Editing a nanobody against a SpoVT-AbrB domain protein

A phenylalanine stands out in a leucine-rich helix of the target, a SpoVT-AbrB domain-containing protein from Betaproteobacteria.

Target sequence: MRWTAGLYLVPADATAARQLSEKKFKIGQIVGVIVRKLRNPKFNRLVHKIGQLCVKNIDDFRHMDAHSVLKRIQLEGNIHCDEVAVKPAGVRVLIPKSVLESLRPVLALFGLGLTDTGLLIVRIPRSLSYESMDEAEYQDAAKRICRYISEVYWPSLEPWQIEEMASVMVDE

Starting nanobody: QVQLQESGGGLVQAGGSLRLSCVASGRISNSNVVVWFRQAPGKERKFVAAIRGRKINYAESVKGRFTISRDNAKNTVHLQMNSLKPEDTAVYYCHSFSYSTMEDYWGKGTQVTVSS

Predicted structure:
């Protein structure tokens, strides 16, 4: 890749400058780089810390790691997921609508749904990594995760309290 | 291992009220789905109300008349039934589903009879 006039890379801090000087790059050398948007560091690892908060404080999650907790919440709450419609193999079971309405909350817990045409909807959680999402997308996912935890797992706390507690955690 | 026991059923005149209770023998997590079903003679079991954490759902036929609530300290879920109608006559069942263990538990049911 070549940068046009007016664009160039500079070290972000003294540590990066020292690391670059140690590698002894030459003028005209072609290198591969990974370019990421630098985002508000206040929100860095916020979602991971929410997962850690859940592991430490919610009995349902004590046997899990933070990543697994976040994926379960994403699946259950349909938060930052792709939905894929698949045709079930074999014979389709006809379920009366009154029974289906009673089971809808349970099906959602497993990330499953049905269309009116009988296709199975499967939820696939997307990555919550800070670098894979823009800032607004990340903050929205974090807010929805905190709201879901408050509504289902930790009703004694409001969503903003969960976010605040996570934001001040020491990352382990 | 968890056992559910319903209570509070009985005979009541139309327009009256009853309060059903579902008591669990062991701790039930806030994340468990607790559901009241009812079954009238010769009919299939039907959804009445559900609670999970603070999320509550009602069947349309009981919305505004019935209120589901949870007392976590006593491992008890209540169904307050007001403005009862003869069509509310049924055996009412309590059901709890644990997402963590993938186990479900049923009570034996309590009879509610609403006379006109």
């Amino acid at each position: 890749m070549r940068w046009t006039a007016g664009l160039y890379l500079v070290p972000a801090d003294a540590t990066a400058a020292r690391q670059l000087s140690e590698k002894k790059f030459k003028i005209g050398q072609i290198v591969g780089v990974i370019v990421r948007k630098l985002r508000n560091p206040k929100f860095n690892r916020l979602v991971h810390k929410i997962g850690q908060l859940c592991v430490k404080n919610i009995d349902d999650f004590r046997h899990m790691d933070a990543h697994s907790v976040l994926k379960r919440i994403q699946l259950e709450g349909n938060i930052h997921c792709d939905e894929v419609a698949v045709k079930p193999a074999g014979v389709r079971v006809l379920i009366p609508k009154s029974v289906l309405e009673s089971l809808r909350p349970v099906l959602a817990l497993f990330g499953l749904g049905l269309t009116d045409t009988g296709l199975l909807i499967v939820r696939i959680p997307r990555s919550l990594s800070y670098e894979s999402m823009d800032e607004a997308e990340y903050q929205d996912a974090a807010k929805r995760i905190c709201r879901y935890i408050s509504e289902v797992y930790w009703p004694s706390l409001e969503p903003w309290q969960i976010e605040e507690m996570a934001s001040v955690m020491v990352d382990e | 291992q968890v056992q559910l026991q319903e209570s509070g059923g009985g005979l009541v005149q139309a327009g009256g009220s009853l309060r059903l209770s579902c008591v669990a023998s062991g701790r039930i997590s806030n994340s468990n789905v607790v559901v009241w079903f009812r079954q009238a003679p010769g009919k299939e079991r039907k959804f009445v109300a559900a609670i999970r954490g603070r999320k509550i759902n009602y069947a349309e036929s009981v919305k505004g008349r019935f209120t589901i609530s949870r007392d976590n300290a006593k491992n008890t879920v209540h169904l307050q039934m007001n403005s009862l109608k003869p069509e509310d006559t049924a055996v009412y069942y309590c059901h709890s589903f644990s997402y963590s263990t993938m186990e479900d538990y049923w009570g034996k049911g309590t009879q509610v009879t609403v006379s006109s």

Every structure and outcome here comes from computation, and none has been checked by experiment. Numbering runs sequentially along each chain, with no antibody scheme. Edits are always to the nanobody, and each design is compared with the working design, the best so far. At first this is the starting nanobody, which has no reliable modelled pose on the target.

Asn57 lies in CDR2 and Phe97 in CDR3, neither with a known partner. Does Asn57Tyr+Phe97Asp gain or lose affinity? Prediction: it loses affinity. Adding a ring to one loop and trading a ring for an acid in another leaves the pose unresolved, so the edits are dropped.

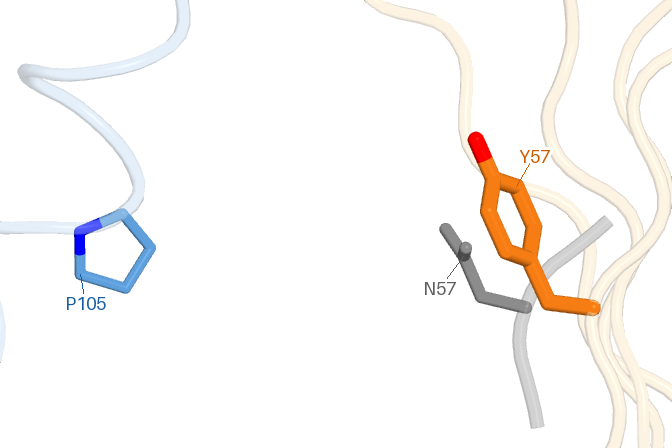
Asn57Tyr near target Pro105, with the old side chain gray, the new one orange and target residues blue, as in all close-ups. These views use one predicted model apiece and draw its polar contacts as dashes; the text follows the consensus of the predictions, so the two can differ.

Ser31 in CDR1 and Ser100 in CDR3 also lack defined contacts. Is Ser31Tyr+Ser100Ala better, worse or a tie? Prediction: worse. The first site gains bulk and the second loses a hydroxyl, but no trustworthy pose emerges to explain the decline.

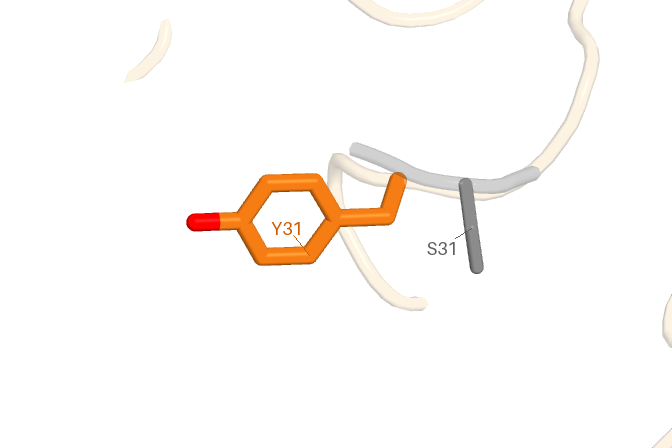
Ser31Tyr in an overlay, with no target residue close enough to draw.

What is Gly53Ala+Tyr99Ser, at unplaced residues in CDR2 and CDR3, likely to do to binding? Prediction: likely diminish it. Alanine restricts a flexible backbone and serine gives up an aromatic surface, though the pose stays too uncertain to blame either.

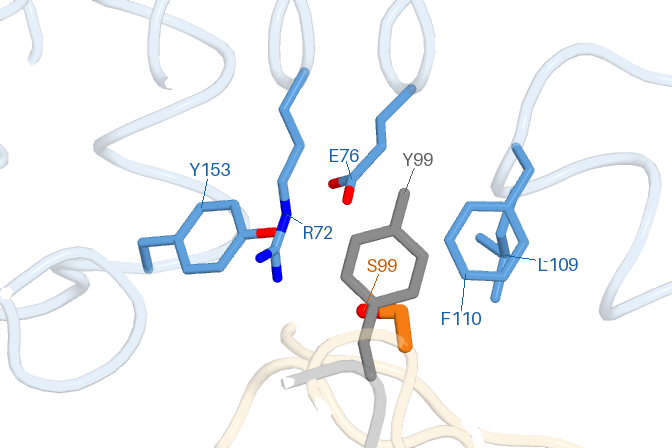
Tyr99Ser with target Arg72, Glu76 and Phe110.

At the same two positions, which way does Gly53Arg+Tyr99Thr move binding? Prediction: downward. A long positive side chain and a small polar one again yield no dependable contacts.

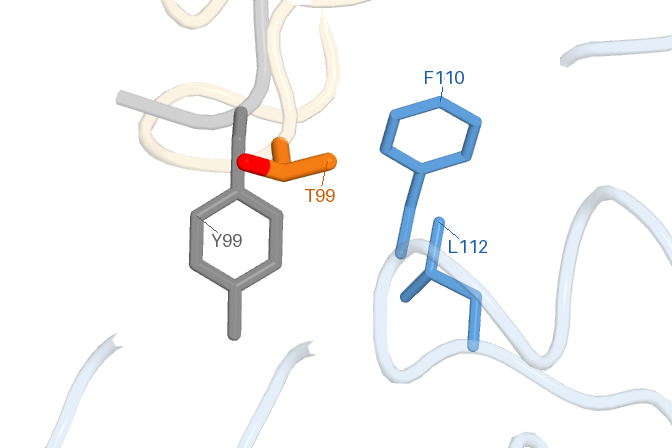
Tyr99Thr in an overlay with target Phe110 and Leu112.

If we introduce Ser31Thr+Gly53Val, branching two small residues without known partners, should we expect improvement? Prediction: no, expect a decline. The nanobody still finds no settled position, leaving the cause unclear.

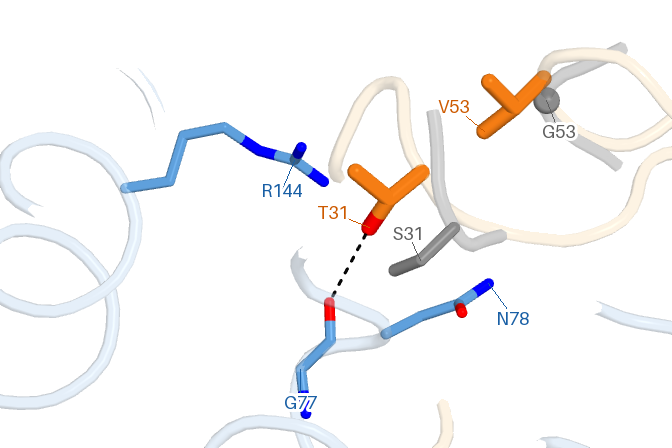
Ser31Thr+Gly53Val in an overlay with target Gly77, Asn78 and Arg144.

Arg54 in CDR2, like Ser31, has no established contact. Does Ser31Phe+Arg54Trp gain or lose affinity? Prediction: it loses affinity. Large rings offer surface to bury, but the model finds no convincing place for them.

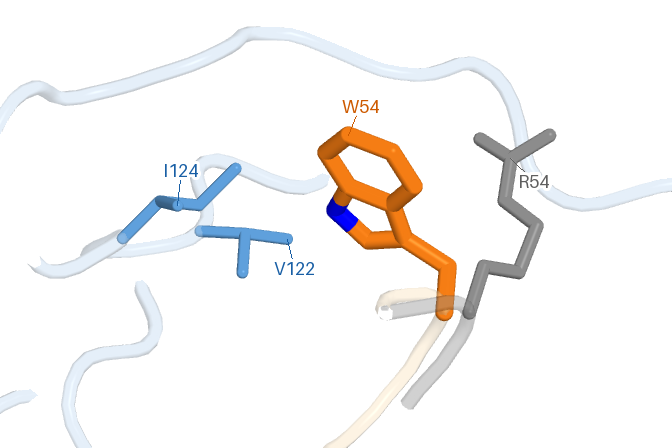
Arg54Trp in an overlay with target Val122 and Ile124.

Is Ser31Arg+Asn57Gly, adding charge to CDR1 and flexibility to CDR2 at unplaced positions, better, worse or a tie? Prediction: worse. There is no firm interface to interpret, and the starting nanobody remains the working design.

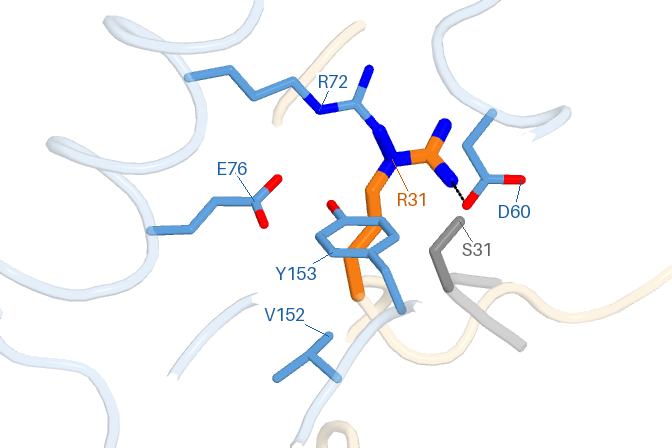
Ser31Arg with target Asp60, Arg72 and Glu76.

Val33 in CDR1 and Ile51 in CDR2 are branched hydrophobic residues with no assigned contacts. What is Val33Ser+Ile51Phe likely to do to binding? Prediction: likely enhance it greatly. A defined pose appears, with Ser33 resting against target Phe110 and Phe51 grazing target Leu109. The smaller serine may make room for the target's ring, while Phe51 may help shape CDR2, but their contributions cannot be separated. Both edits enter the working design.

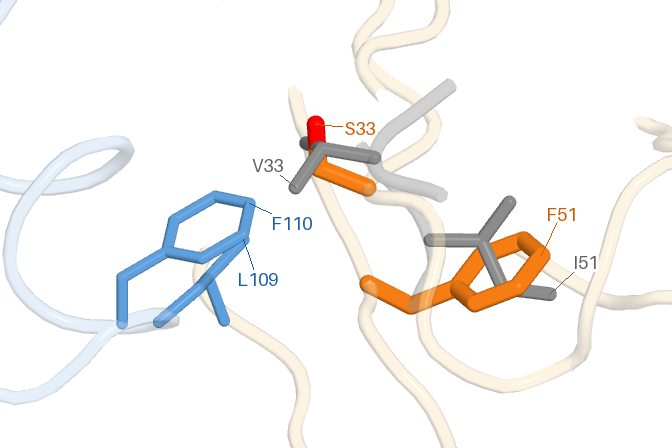
Val33Ser+Ile51Phe with target Leu109 and Phe110.

Gly53 now brushes target Glu151 and Val152. Arg54 hydrogen-bonds to the side chain of target Ser150 and the backbones of Ser150 and Pro155, packs against that proline, and pairs backbone to backbone with Glu151. Which way does Gly53Trp+Arg54Ile move binding? Prediction: sharply downward. The pose is no longer reliable. Isoleucine cannot supply arginine's side-chain hydrogen bonds, and tryptophan may crowd the loop.

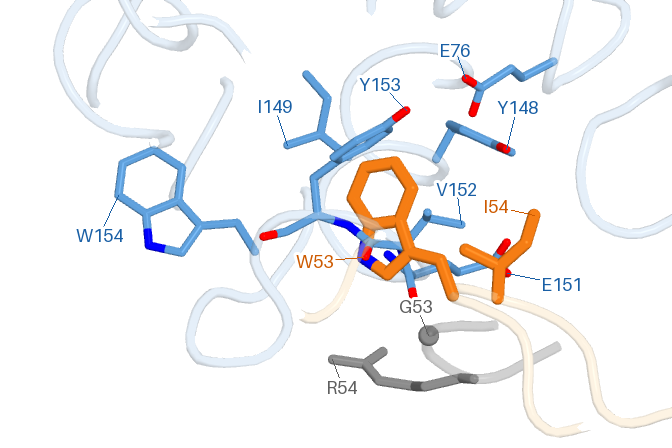
Gly53Trp+Arg54Ile in an overlay with target Glu151, Val152 and Tyr153.

Ser29 in CDR1 hydrogen-bonds to target Asp60, while Arg54 holds the region around target Ser150. If we introduce Ser29Leu+Arg54Ser, should we expect improvement? Prediction: no, expect a steep decline. The placement becomes uncertain. Leucine has no hydroxyl for the acid, and serine is probably too short to replace arginine. Losing Arg54 is common to this design and the previous one, which suggests it matters without proving so.

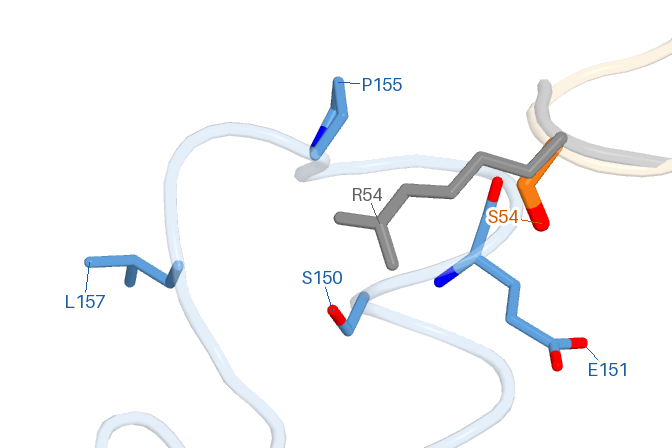
Arg54Ser in an overlay with target Ser150, Glu151 and Pro155.

Phe97 and Tyr99 both lean on target Phe110, and Tyr99 also lies against target Arg72. Does Phe97Ile+Tyr99Asp gain or lose affinity? Prediction: it loses a great deal. No clear pose survives. Both rings are gone, and the shorter replacements probably cover the target's phenylalanine poorly.

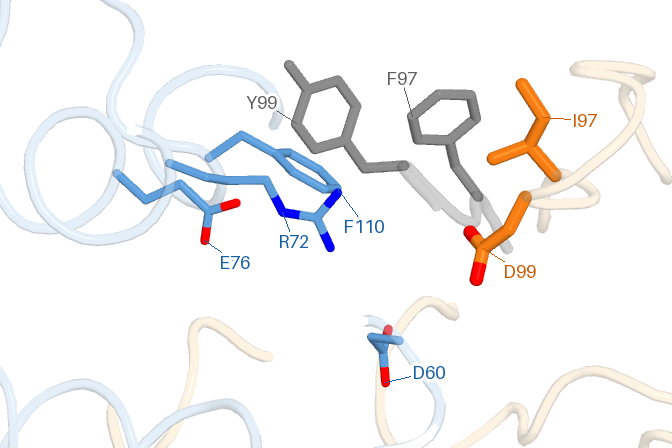
Phe97Ile+Tyr99Asp in an overlay with target Arg72, Glu76 and Phe110.

Phe51 makes only light contact with target Leu109, and Asn57 hydrogen-bonds to the backbone of target Pro105. Is Phe51Ile+Asn57Asp better, worse or a tie? Prediction: much worse. The model can no longer place the nanobody with confidence. Proline's backbone offers only an acceptor, and aspartate, unlike asparagine, has no side-chain donor for it. Reverting position 51 may also contribute.

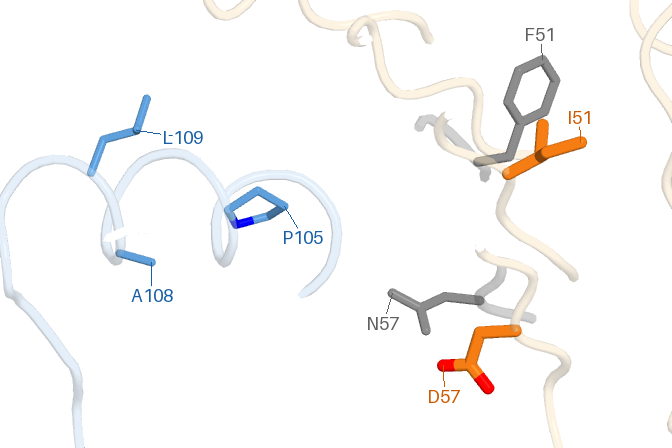
Phe51Ile+Asn57Asp with target Pro105, Ala108 and Leu109.

Ser29 and Ser100 each hydrogen-bond to target Asp60. What is Ser29Asp+Ser100Ala likely to do to binding? Prediction: likely diminish it severely. The pose loses definition, plausibly because both hydroxyls disappear and a negative charge arrives beside the target's acid.

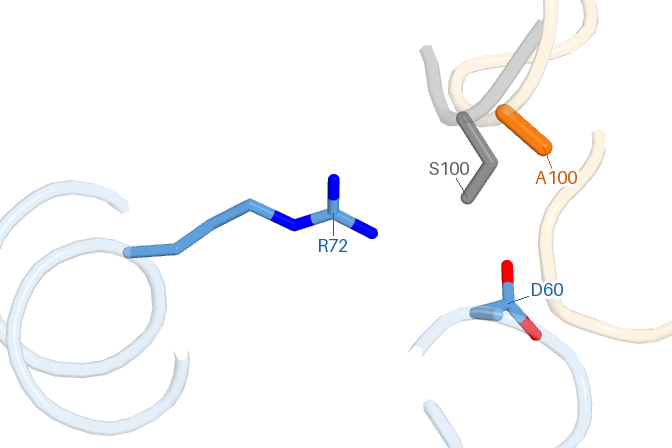
Ser100Ala in an overlay with target Asp60 and Arg72.

With Phe97 against target Phe110 and Ser100 bonded to target Asp60, which way does Phe97Met+Ser100Arg move binding? Prediction: far downward. No dependable contacts remain. Although arginine complements an acid, it may be too large for this spot, and methionine may pack less well than a flat ring. The working design still carries only Val33Ser+Ile51Phe.

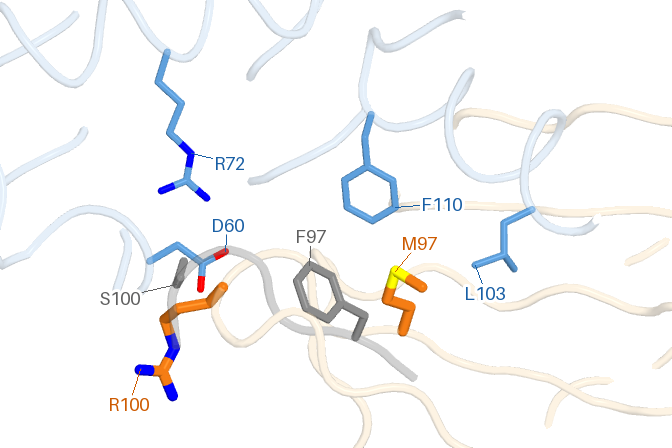
Phe97Met+Ser100Arg with target Asp60, Arg72 and Phe110.

Ser29 bonds to target Asp60, and Tyr99 sits against target Arg72 and Phe110. If we introduce Ser29Ile+Tyr99Arg, should we expect improvement? Prediction: yes, a large one. Arg99 keeps both of tyrosine's packing partners and adds packing and a salt bridge with target Glu76. Ile29 only skims Asp60, and Arg54 stops packing against target Pro155. The salt bridge plausibly outweighs these losses and the nearby positive charge of Arg72, though neither edit is tested alone. The hydroxyl at position 29 appears dispensable in this setting, and both edits join the working design.

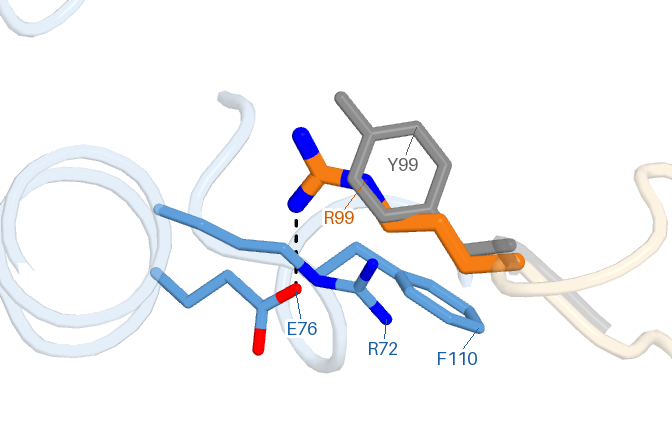
Tyr99Arg with target Arg72, Glu76 and Phe110.

Arg52 in CDR2, like Arg99, forms a salt bridge with target Glu76 while lying near target Arg72. It also packs against the target's Leu109, Phe110 and Val152, and hydrogen-bonds to Tyr148, Tyr153 and the Leu109 backbone. Does Arg52Glu+Arg99Glu gain or lose affinity? Prediction: it loses heavily. The pose becomes unreliable. Any attraction to Arg72 probably cannot repay the broken salt bridges, the repulsion from Glu76 and the loss of Arg52's network, so the edits are dropped.

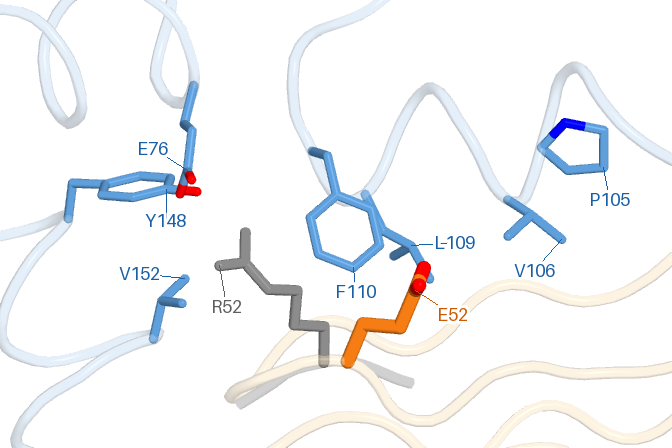
Arg52Glu in an overlay with target Glu76, Phe110 and Tyr148.

The best design overall carries Ser29Ile+Val33Ser+Ile51Phe+Tyr99Arg. It is predicted to bind far better than the start, with moderate confidence in its interface.

Final nanobody: QVQLQESGGGLVQAGGSLRLSCVASGRIINSNSVVWFRQAPGKERKFVAAFRGRKINYAESVKGRFTISRDNAKNTVHLQMNSLKPEDTAVYYCHSFSRSTMEDYWGKGTQVTVSS

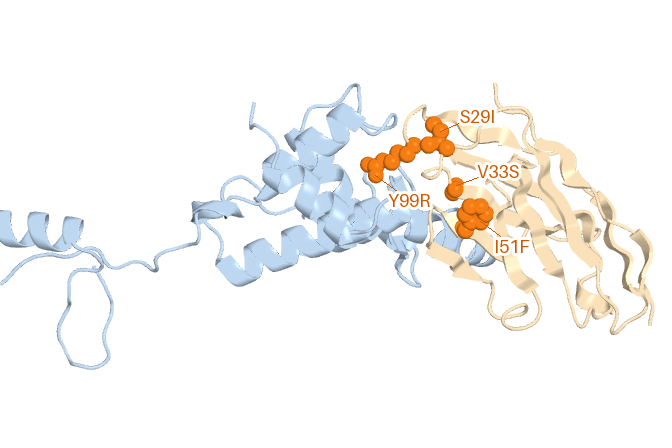
The whole final complex, with the target pale blue, the nanobody pale orange and side chains that differ from the start as orange spheres.

The predictions favor a binder that surrounds target Phe110, using a small residue at 33, an aromatic ring at 97 and long arginines at 52 and 99 that also reach target Glu76. Phe51 accompanies this arrangement. Hydrophobic Val35 and framework Phe47 cover target Val106, while framework Glu44 hydrogen-bonds to target Ser98.

Around that center, the models favor hydrogen-bond donors: serines at 31 and 100 for target Asp60, asparagine at 57 for the target's Pro105 backbone, and arginine at 54 for target Ser150. They disfavor acids at 29, 52, 57 and 99, added bulk at 53 or 100, and replacing Arg54 or Phe97. Because every edit comes paired with another, these preferences for individual positions remain inferences.